The target is a four helix bundle protein.

Target sequence: MGGVYERTRKVSEFEFYNTAIRIRVEVNRLMASPAVVPKAYRLLNAVPTVETARAIVYNINRADQFYPNSAANVLERRKYLSLAIADCEQLCQDMQCLIDIGLPVNVGKFEAVVSMIEQEIALLKGARKNVRIVGKRSAEEMLADAEAEVERIRAL

Starting minibinder sequence: SLLARKRHEANLALFDAQAHIARDPGLSDDEATEEIFDLLDDYQEALAAGTPQAFEDFIGIAERVRAR

Here is the predicted structure of the unmutated complex.
């Protein structure tokens, strides 16, 4: 039927991505509300907070660009998932900043989002651990991959 | 910096160990793949810790693999 990729979707992959989308939507809703963030704080506080939420989704999509058919691609994919985790942690700090600067924000408005963020961190850590080399690799292929990486790293 | 140098050395050690595993005629392709997964997980732990000592500990792991 609709726009499902050829590869079989797994519940864990879908869940961490959908949770990131929900976080982004809810953060956008909160930051756009003058009752939560007065207009005077929009540029300095609301916009950066929304950008942090966007970064979670951005880094997940970047991870998806590295098909894990080699150890090097596994590491790149895991790197972007680690950056998405860091974005989640930064988002909690961005929201804490709104409280700390004394906005008249009911802390309860943030509790559901913070709970989703904590869940997302756990889901992303699981997704990162589950990144494994896909497909059968011959010893010849594994050796060639390793030699190419050693050459690349030594040139840095 | 010391951290950057140890991270660089650990990165080299990882792929030097992969090459060693891949050359081992006593390992099937599936066995070699699993050993490489184990090394990747260990390297990820060192990256997460982010200290020179964590990278040095990983280098020791990789060197023990190459000694086999």
């Amino acid at each position: 039927m609709g726009g499902v990729y050829e590869r079989t979707r797994k519940v864990s992959e879908f869940e961490f991505y959908n949770t990131a989308i929900r976080i982004r939507v809810e953060v956008n809703r909160l930051m756009a509300s003058p009752a939560v963030v007065p207009k005077a704080y929009r540029l300095l506080n609301a916009v950066p907070t929304v950008e942090t939420a966007r970064a979670i989704v951005y880094n997940i999509n970047r991870a998806d660009q590295f098909y894990p058919n080699s150890a090097a691609n596994v590491l790149e994919r895991r790197k972007y998932l680690s950056l998405a985790i860091a974005d989640c942690e930064q988002l909690c700090q961005d929201m804490q900043c709104l409280i700390d600067i004394g906005l008249p924000v009911n802390v309860g408005k943030f509790e559901a989002v913070v709970s989703m963020i904590e869940q997302e961190i756990a889901l992303l850590k699981g997704a990162r651990k589950n990144v494994r080399i896909v497909g059968k690799r011959s010893a010849e292929e594994m050796l060639a991959d390793a030699e190419a990486e050693v050459e690349r790293i030594r040139a840095l | 910096s010391l951290l950057a140098r140890k991270r660089h050395e650990a990165n080299l050690a990882l792929f030097d160990a992969q090459a060693h595993i891949a050359r081992d005629p006593g390992l099937s392709d599936d066995e070699a793949t699993e050993e490489i997964f184990d090394l990747l997980d260990d390297y990820q732990e060192a990256l997460a810790a982010g200290t020179p000592q964590a990278f040095e500990d990983f280098i020791g792991i990789a060197e023990r693999v190459r000694a086999r």

All structures and binding effects here are computed, and only experiments could confirm them.

What happens when the binder takes D to Q at position 16 and F to K at position 37? D16, in its first helix, grazes target V150 and R154, while F37, in its second, rests against target R132 and I133.

Result: The variant ranks far lower than the starting design, which remains the reference, the design to beat. No reliable complex is predicted, and neither swap can be blamed alone.

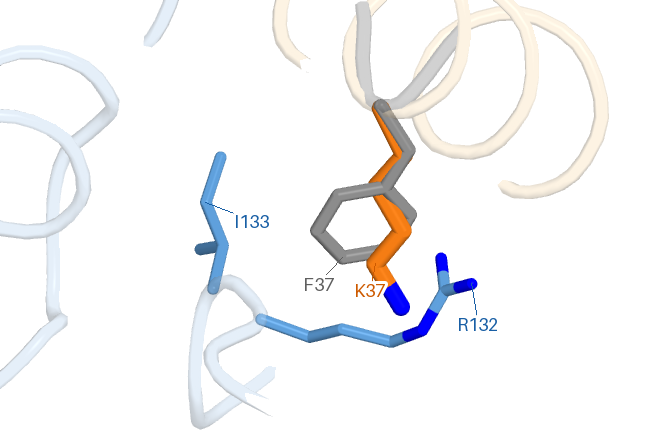
F to K at position 37, overlaid on the reference pose, with the old side chain gray, the new one orange, and target R132 and I133 blue. These views use one predicted model apiece and draw its polar contacts as dashes; the discussion ignores those that don't recur across predictions.

How does L to H at position 12 fare? This first-helix leucine lies against target V150, I153 and R154.

Result: The swap is predicted to be severely damaging, leaving the binder's placement uncertain. A polar ring probably suits this largely hydrophobic patch poorly.

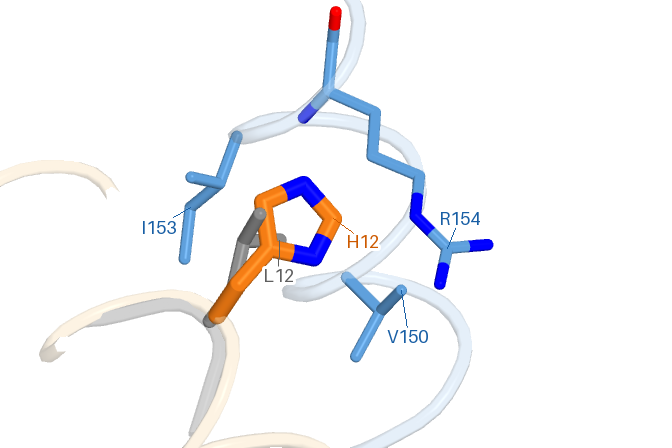
L to H at position 12, overlaid on the reference pose beside target V150, I153 and R154.

Binder L40, in the second helix, meets target A71, V74 and L75. What follows from L to Y at position 40?

Result: It ranks much lower, without a dependable pose. Tyrosine may be too large or too polar for this nonpolar site.

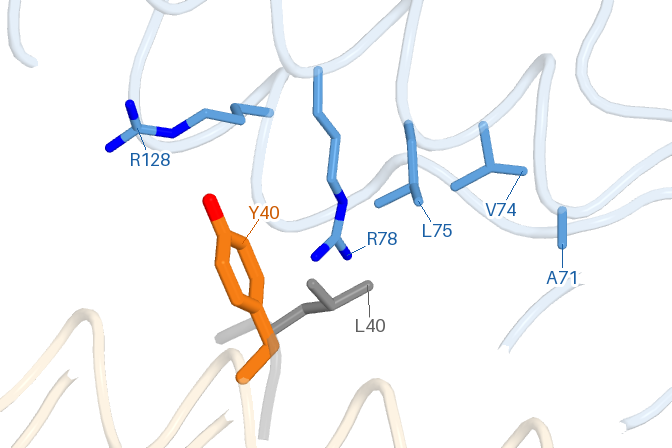
L to Y at position 40, with target A71, V74, L75, R78 and R128.

Farther along that helix, binder A48 has no steady target contact. What does A to D at position 48 do?

Result: The swap is predicted to be advantageous and enters the reference. D48 forms a salt bridge with target R128, so the gain likely comes from reaching a positive charge that alanine leaves unused.

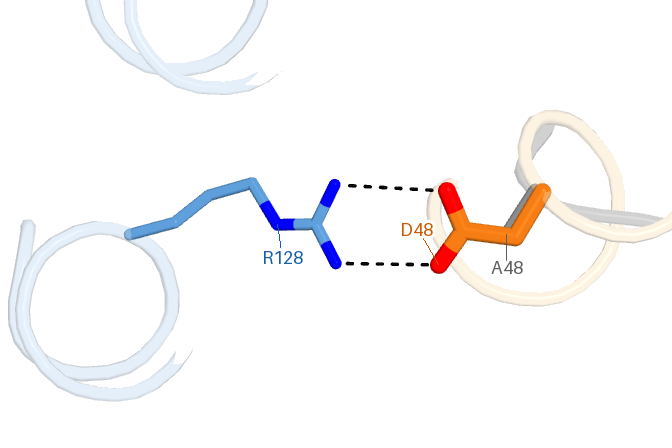
A to D at position 48, with target R128.

What about N to L at position 11, F to Y at position 15 and D to T at position 29 together? Binder N11 touches target I153, and F15 sits among target A71, A72, L75, E149 and I153. D29 touches target S138 and hydrogen-bonds to the A139 backbone.

Result: The rank hardly moves, and the reference stays. L11 keeps target I153, Y15 trades A71 and L75 for A146, and T29 only brushes R137 and M142. Keeping an aromatic ring at position 15 may preserve enough packing.

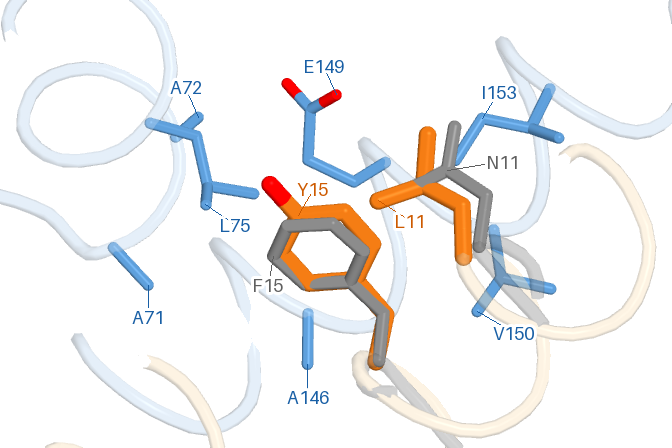
F to Y at position 15 and N to L at position 11, with target A71, A72, L75, A146, E149, V150 and I153.

Binder H8, early in the first helix, leans on target I153. How does H to F at position 8 compare?

Result: This variant ranks lower. F8 still touches I153, so the contacts do not explain the drop.

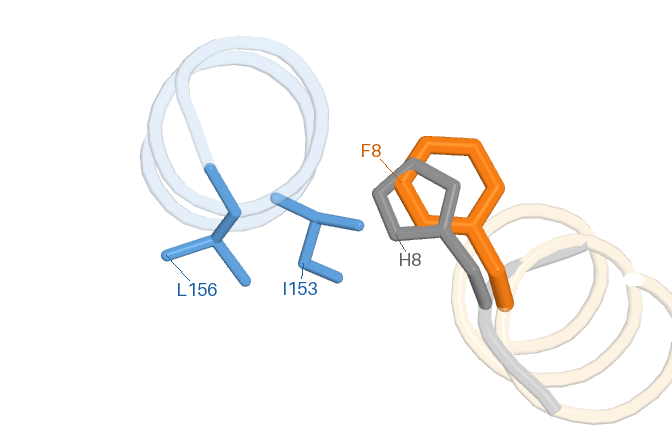
H to F at position 8, with target I153 and L156.

What comes of F to K at position 15 with I to F at position 36? Binder F15 spans the target surface from L75 to I153, and I36 touches target M142.

Result: The pair is predicted to be highly damaging, and no convincing pose emerges. Putting a charge in place of a well-packed ring is a plausible cause, though bulk at position 36 could contribute.

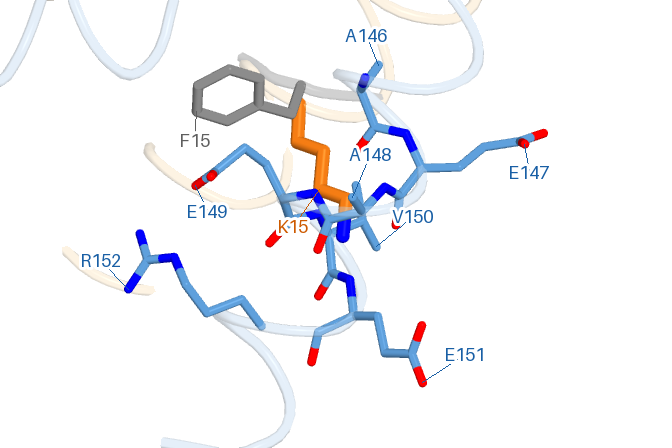
F to K at position 15, overlaid on the reference pose beside target A146 through R152.

Binder Q18 hydrogen-bonds to the backbone of target M142 and touches A146. What is the effect of Q to K at position 18?

Result: The rank falls far lower, with no trustworthy complex. Lysine probably cannot reproduce the amide's hydrogen bond in the same space, and its charge may be costly to bury.

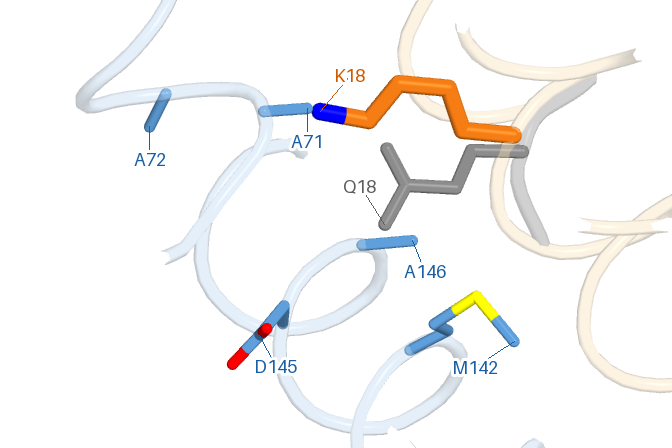
Q to K at position 18, overlaid on the reference pose beside target A71, A72, M142, D145 and A146.

How does the binder respond to D to L at position 29, where aspartate engages target S138 and the A139 backbone?

Result: The swap is predicted to be tolerated but is not kept. L29 lies against target R137, S138 and M142, the hydrogen bond disappears, and binder A32 and I36 lose M142. The new packing may offset those losses.

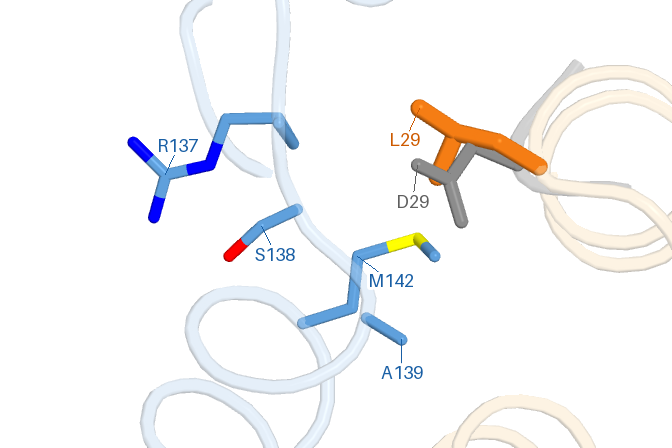
D to L at position 29, with target R137, S138, A139 and M142.

Where does F to I at position 15 rank? The binder's ring contacts target A71, A72, L75, E149 and I153.

Result: Far lower, and its docking is unresolved. Hydrophobicity alone seems insufficient, as the shorter, branched isoleucine probably cannot cover the same surface.

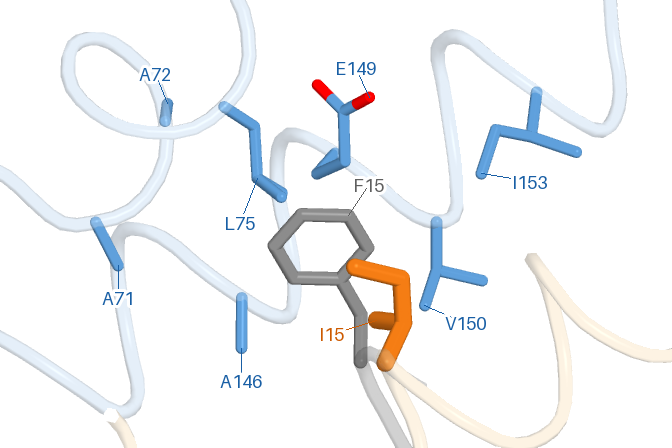
F to I at position 15, with target A71, A72, L75, A146, E149, V150 and I153.

What if N to T at position 11, D to E at position 29 and Q to Y at position 44 are combined? In the reference, N11 touches target I153, D29 meets target S138 and A139, and Q44 rests on target R128.

Result: The combination is predicted to be very damaging and yields no reliable pose. Threonine's low helix propensity or tyrosine's bulk could matter, but no swap is isolated.

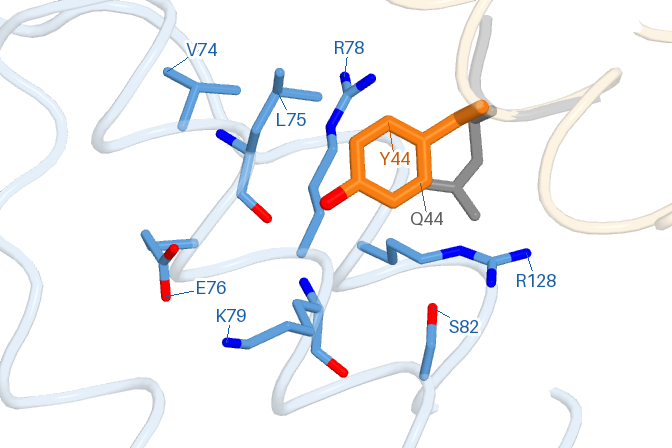
Q to Y at position 44, overlaid on the reference pose near target residues including R78, S82 and R128.

Binder A19 grazes target L143 and A146, while Q44 and D48 both engage target R128. How do A to F at position 19, Q to H at position 44 and D to W at position 48 fare?

Result: They rank much lower, with no settled placement. Tryptophan cannot keep the salt bridge, and F19 may crowd the interface, though their shares are unknown.

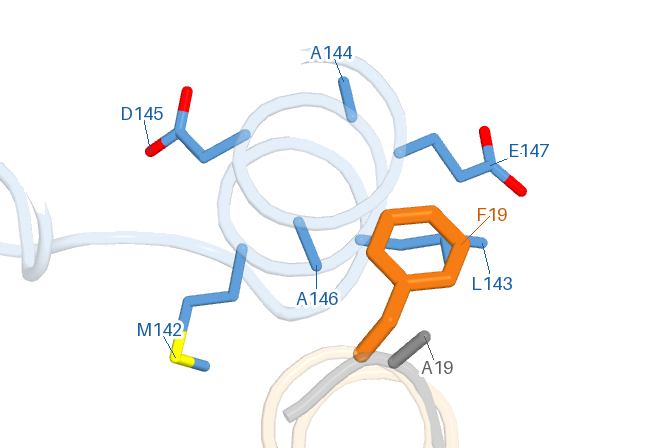
A to F at position 19, overlaid on the reference pose beside target M142 through E147.

What happens with F to Y at position 15 plus L to Y at position 40? Both original binder residues touch target A71 and L75, among others.

Result: This variant ranks far lower. Y15 loses target A71 and A72 while gaining A146, and Y40 loses L75. Binder Q44 gains a hydrogen bond to target S82, and binder A32 leaves M142. Y40 is the likelier cause, since it is damaging alone whereas Y15 appears in a tolerated variant.

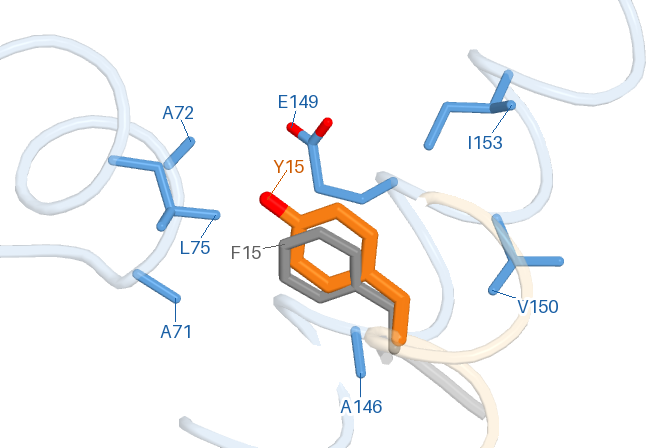
F to Y at position 15, with target A71, A72, L75, A146, E149, V150 and I153.

Binder D16 lightly touches target V150 and R154, and Q44 lies against target R128. What do D to N at position 16 and Q to R at position 44 bring?

Result: They are predicted to be strongly damaging, with no credible complex. Both make the binder more positive near target arginines, which may be the trouble.

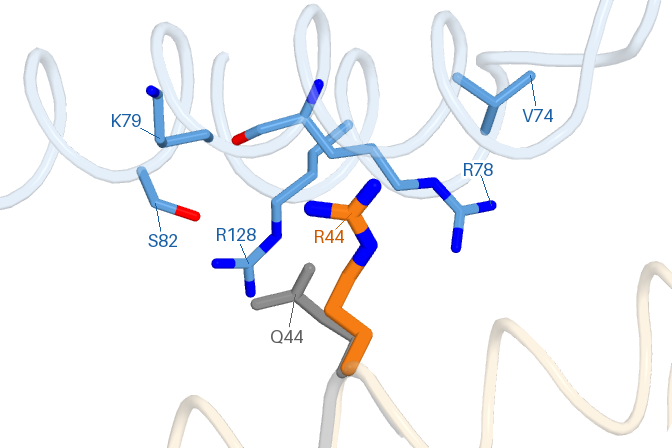
Q to R at position 44, overlaid on the reference pose beside target V74, R78, K79, S82 and R128.

How does N to E at position 11 with F to I at position 37 compare? Binder N11 contacts target I153, and F37 contacts target R132 and I133.

Result: The variant ranks higher and becomes the reference. E11 keeps I153 and adds a salt bridge to target R152, despite the nearby negative E149. I37 retains both partners, and binder T33 gains target I133. Either the charge pair or a better fit at position 37 could be responsible.

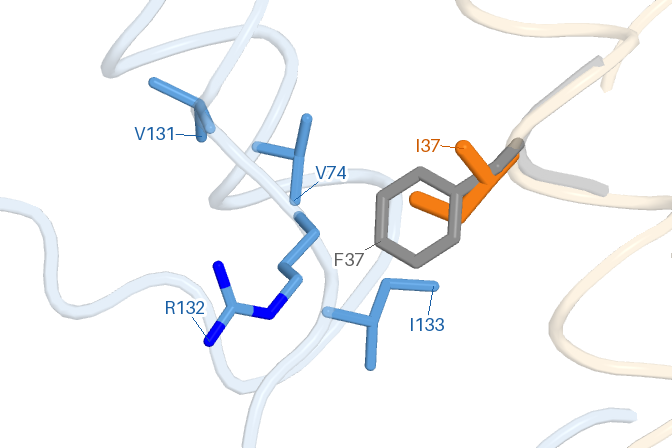
F to I at position 37, with target V74, V131, R132 and I133.

What follows from L to R at position 12 and D to Y at position 41? Binder L12 covers target V150, I153 and R154, and D41 forms a salt bridge with target R78.

Result: The pair ranks much lower, and its pose is uncertain. Placing arginine in a hydrophobic patch beside R154 and removing the acid facing R78 could each be costly.

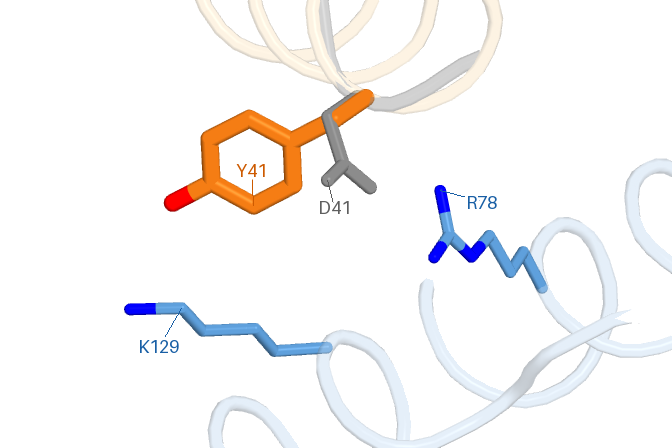
D to Y at position 41, overlaid on the reference pose beside target R78 and K129.

Binder E11 pairs with target R152 and touches I153, while I37 meets target R132 and I133. What about E to N at position 11 with I to L at position 37?

Result: These swaps are predicted to be tolerated, and the reference is unchanged. N11 keeps only I153, and L37 keeps both partners. The R152 salt bridge therefore seems dispensable, unless leucine compensates for it.

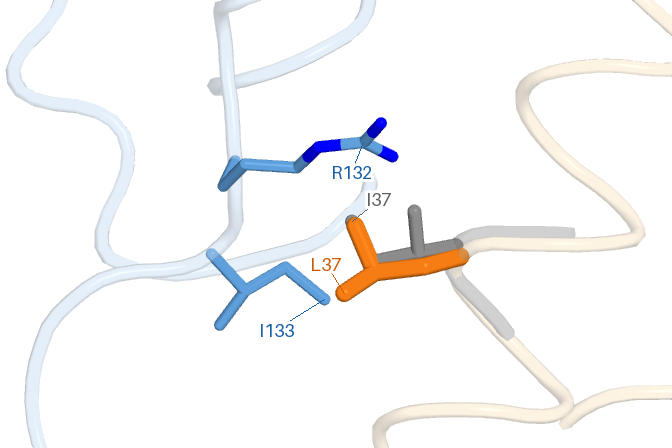
I to L at position 37, with target R132 and I133.

What is the effect of D to S at position 30 and D to E at position 48? These binder aspartates form salt bridges with target K136 and R128, respectively.

Result: The variant ranks about level and is not carried forward. S30 has no steady contact, while E48 keeps the bridge and also lies along R128. The K136 pairing may matter little, or E48 may make up for it.

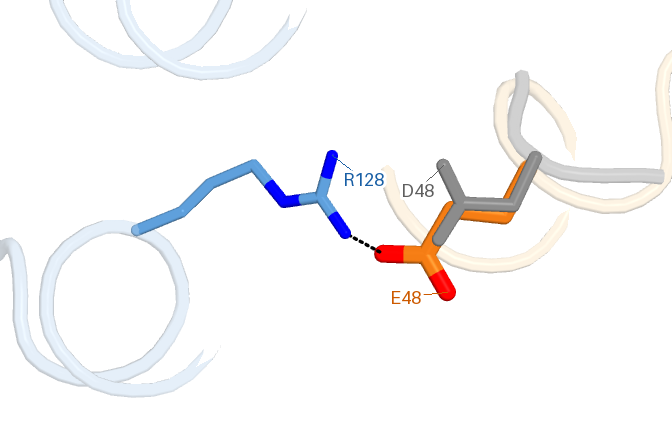
D to E at position 48, with target R128.

How do H to L at position 8, D to E at position 16 and I to Q at position 37 fare together? Binder H8 touches target I153, D16 grazes target V150 and R154, and I37 rests on target R132 and I133.

Result: The set is predicted to be advantageous and becomes the reference. L8 only skims target I153 and L156, E16 forms a salt bridge with R154, and Q37 keeps R132 while hydrogen-bonding to the I133 backbone. Binder I36 and L40 also gain I133. The new polar contacts plausibly help, but no single swap can take the credit.

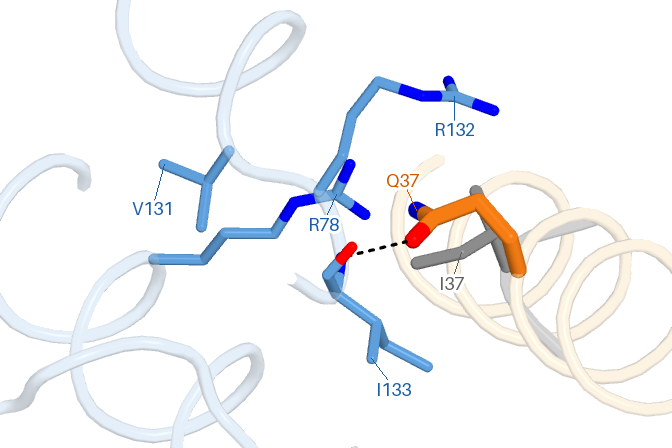
I to Q at position 37, with target R78, V131, R132 and I133.

This reference is the best design overall and ranks far higher than the start, with a confidently predicted interface. It carries L8, E11, E16, Q37 and D48.

Final sequence: SLLARKRLEAELALFEAQAHIARDPGLSDDEATEEIQDLLDDYQEALDAGTPQAFEDFIGIAERVRAR

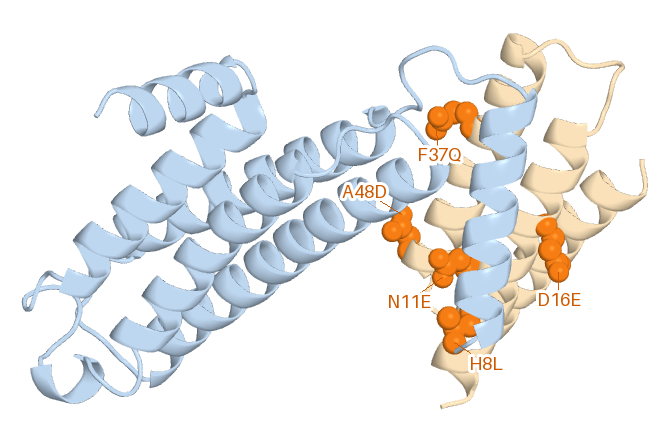
The whole final complex, with the target pale blue, the binder pale orange and side chains that differ from the start as orange spheres.

The predictions favor a binder with a hydrophobic center: leucine at position 12 against target V150 and I153, an aromatic ring at 15 between target L75 and I153, and leucine at 40 against target A71, V74 and L75. They also favor glutamine at 18, which hydrogen-bonds to the target's M142 backbone.

Around that center, the predictions favor acids facing the target's arginines. The clearest case is binder position 48 with R128, while E16 with R154, D41 with R78 and E11 with R152 are supported only by combined swaps. Binder positions 29 and 30 appear more forgiving, and 37 accommodates isoleucine, leucine or glutamine.

The swaps to avoid, each predicted to be damaging alone, introduce phenylalanine at 8, histidine at 12, isoleucine at 15, lysine at 18 or tyrosine at 40. With less certainty, the predictions also discourage positive charge near the target's arginines and bulky replacements at binder positions 19, 44 and 48.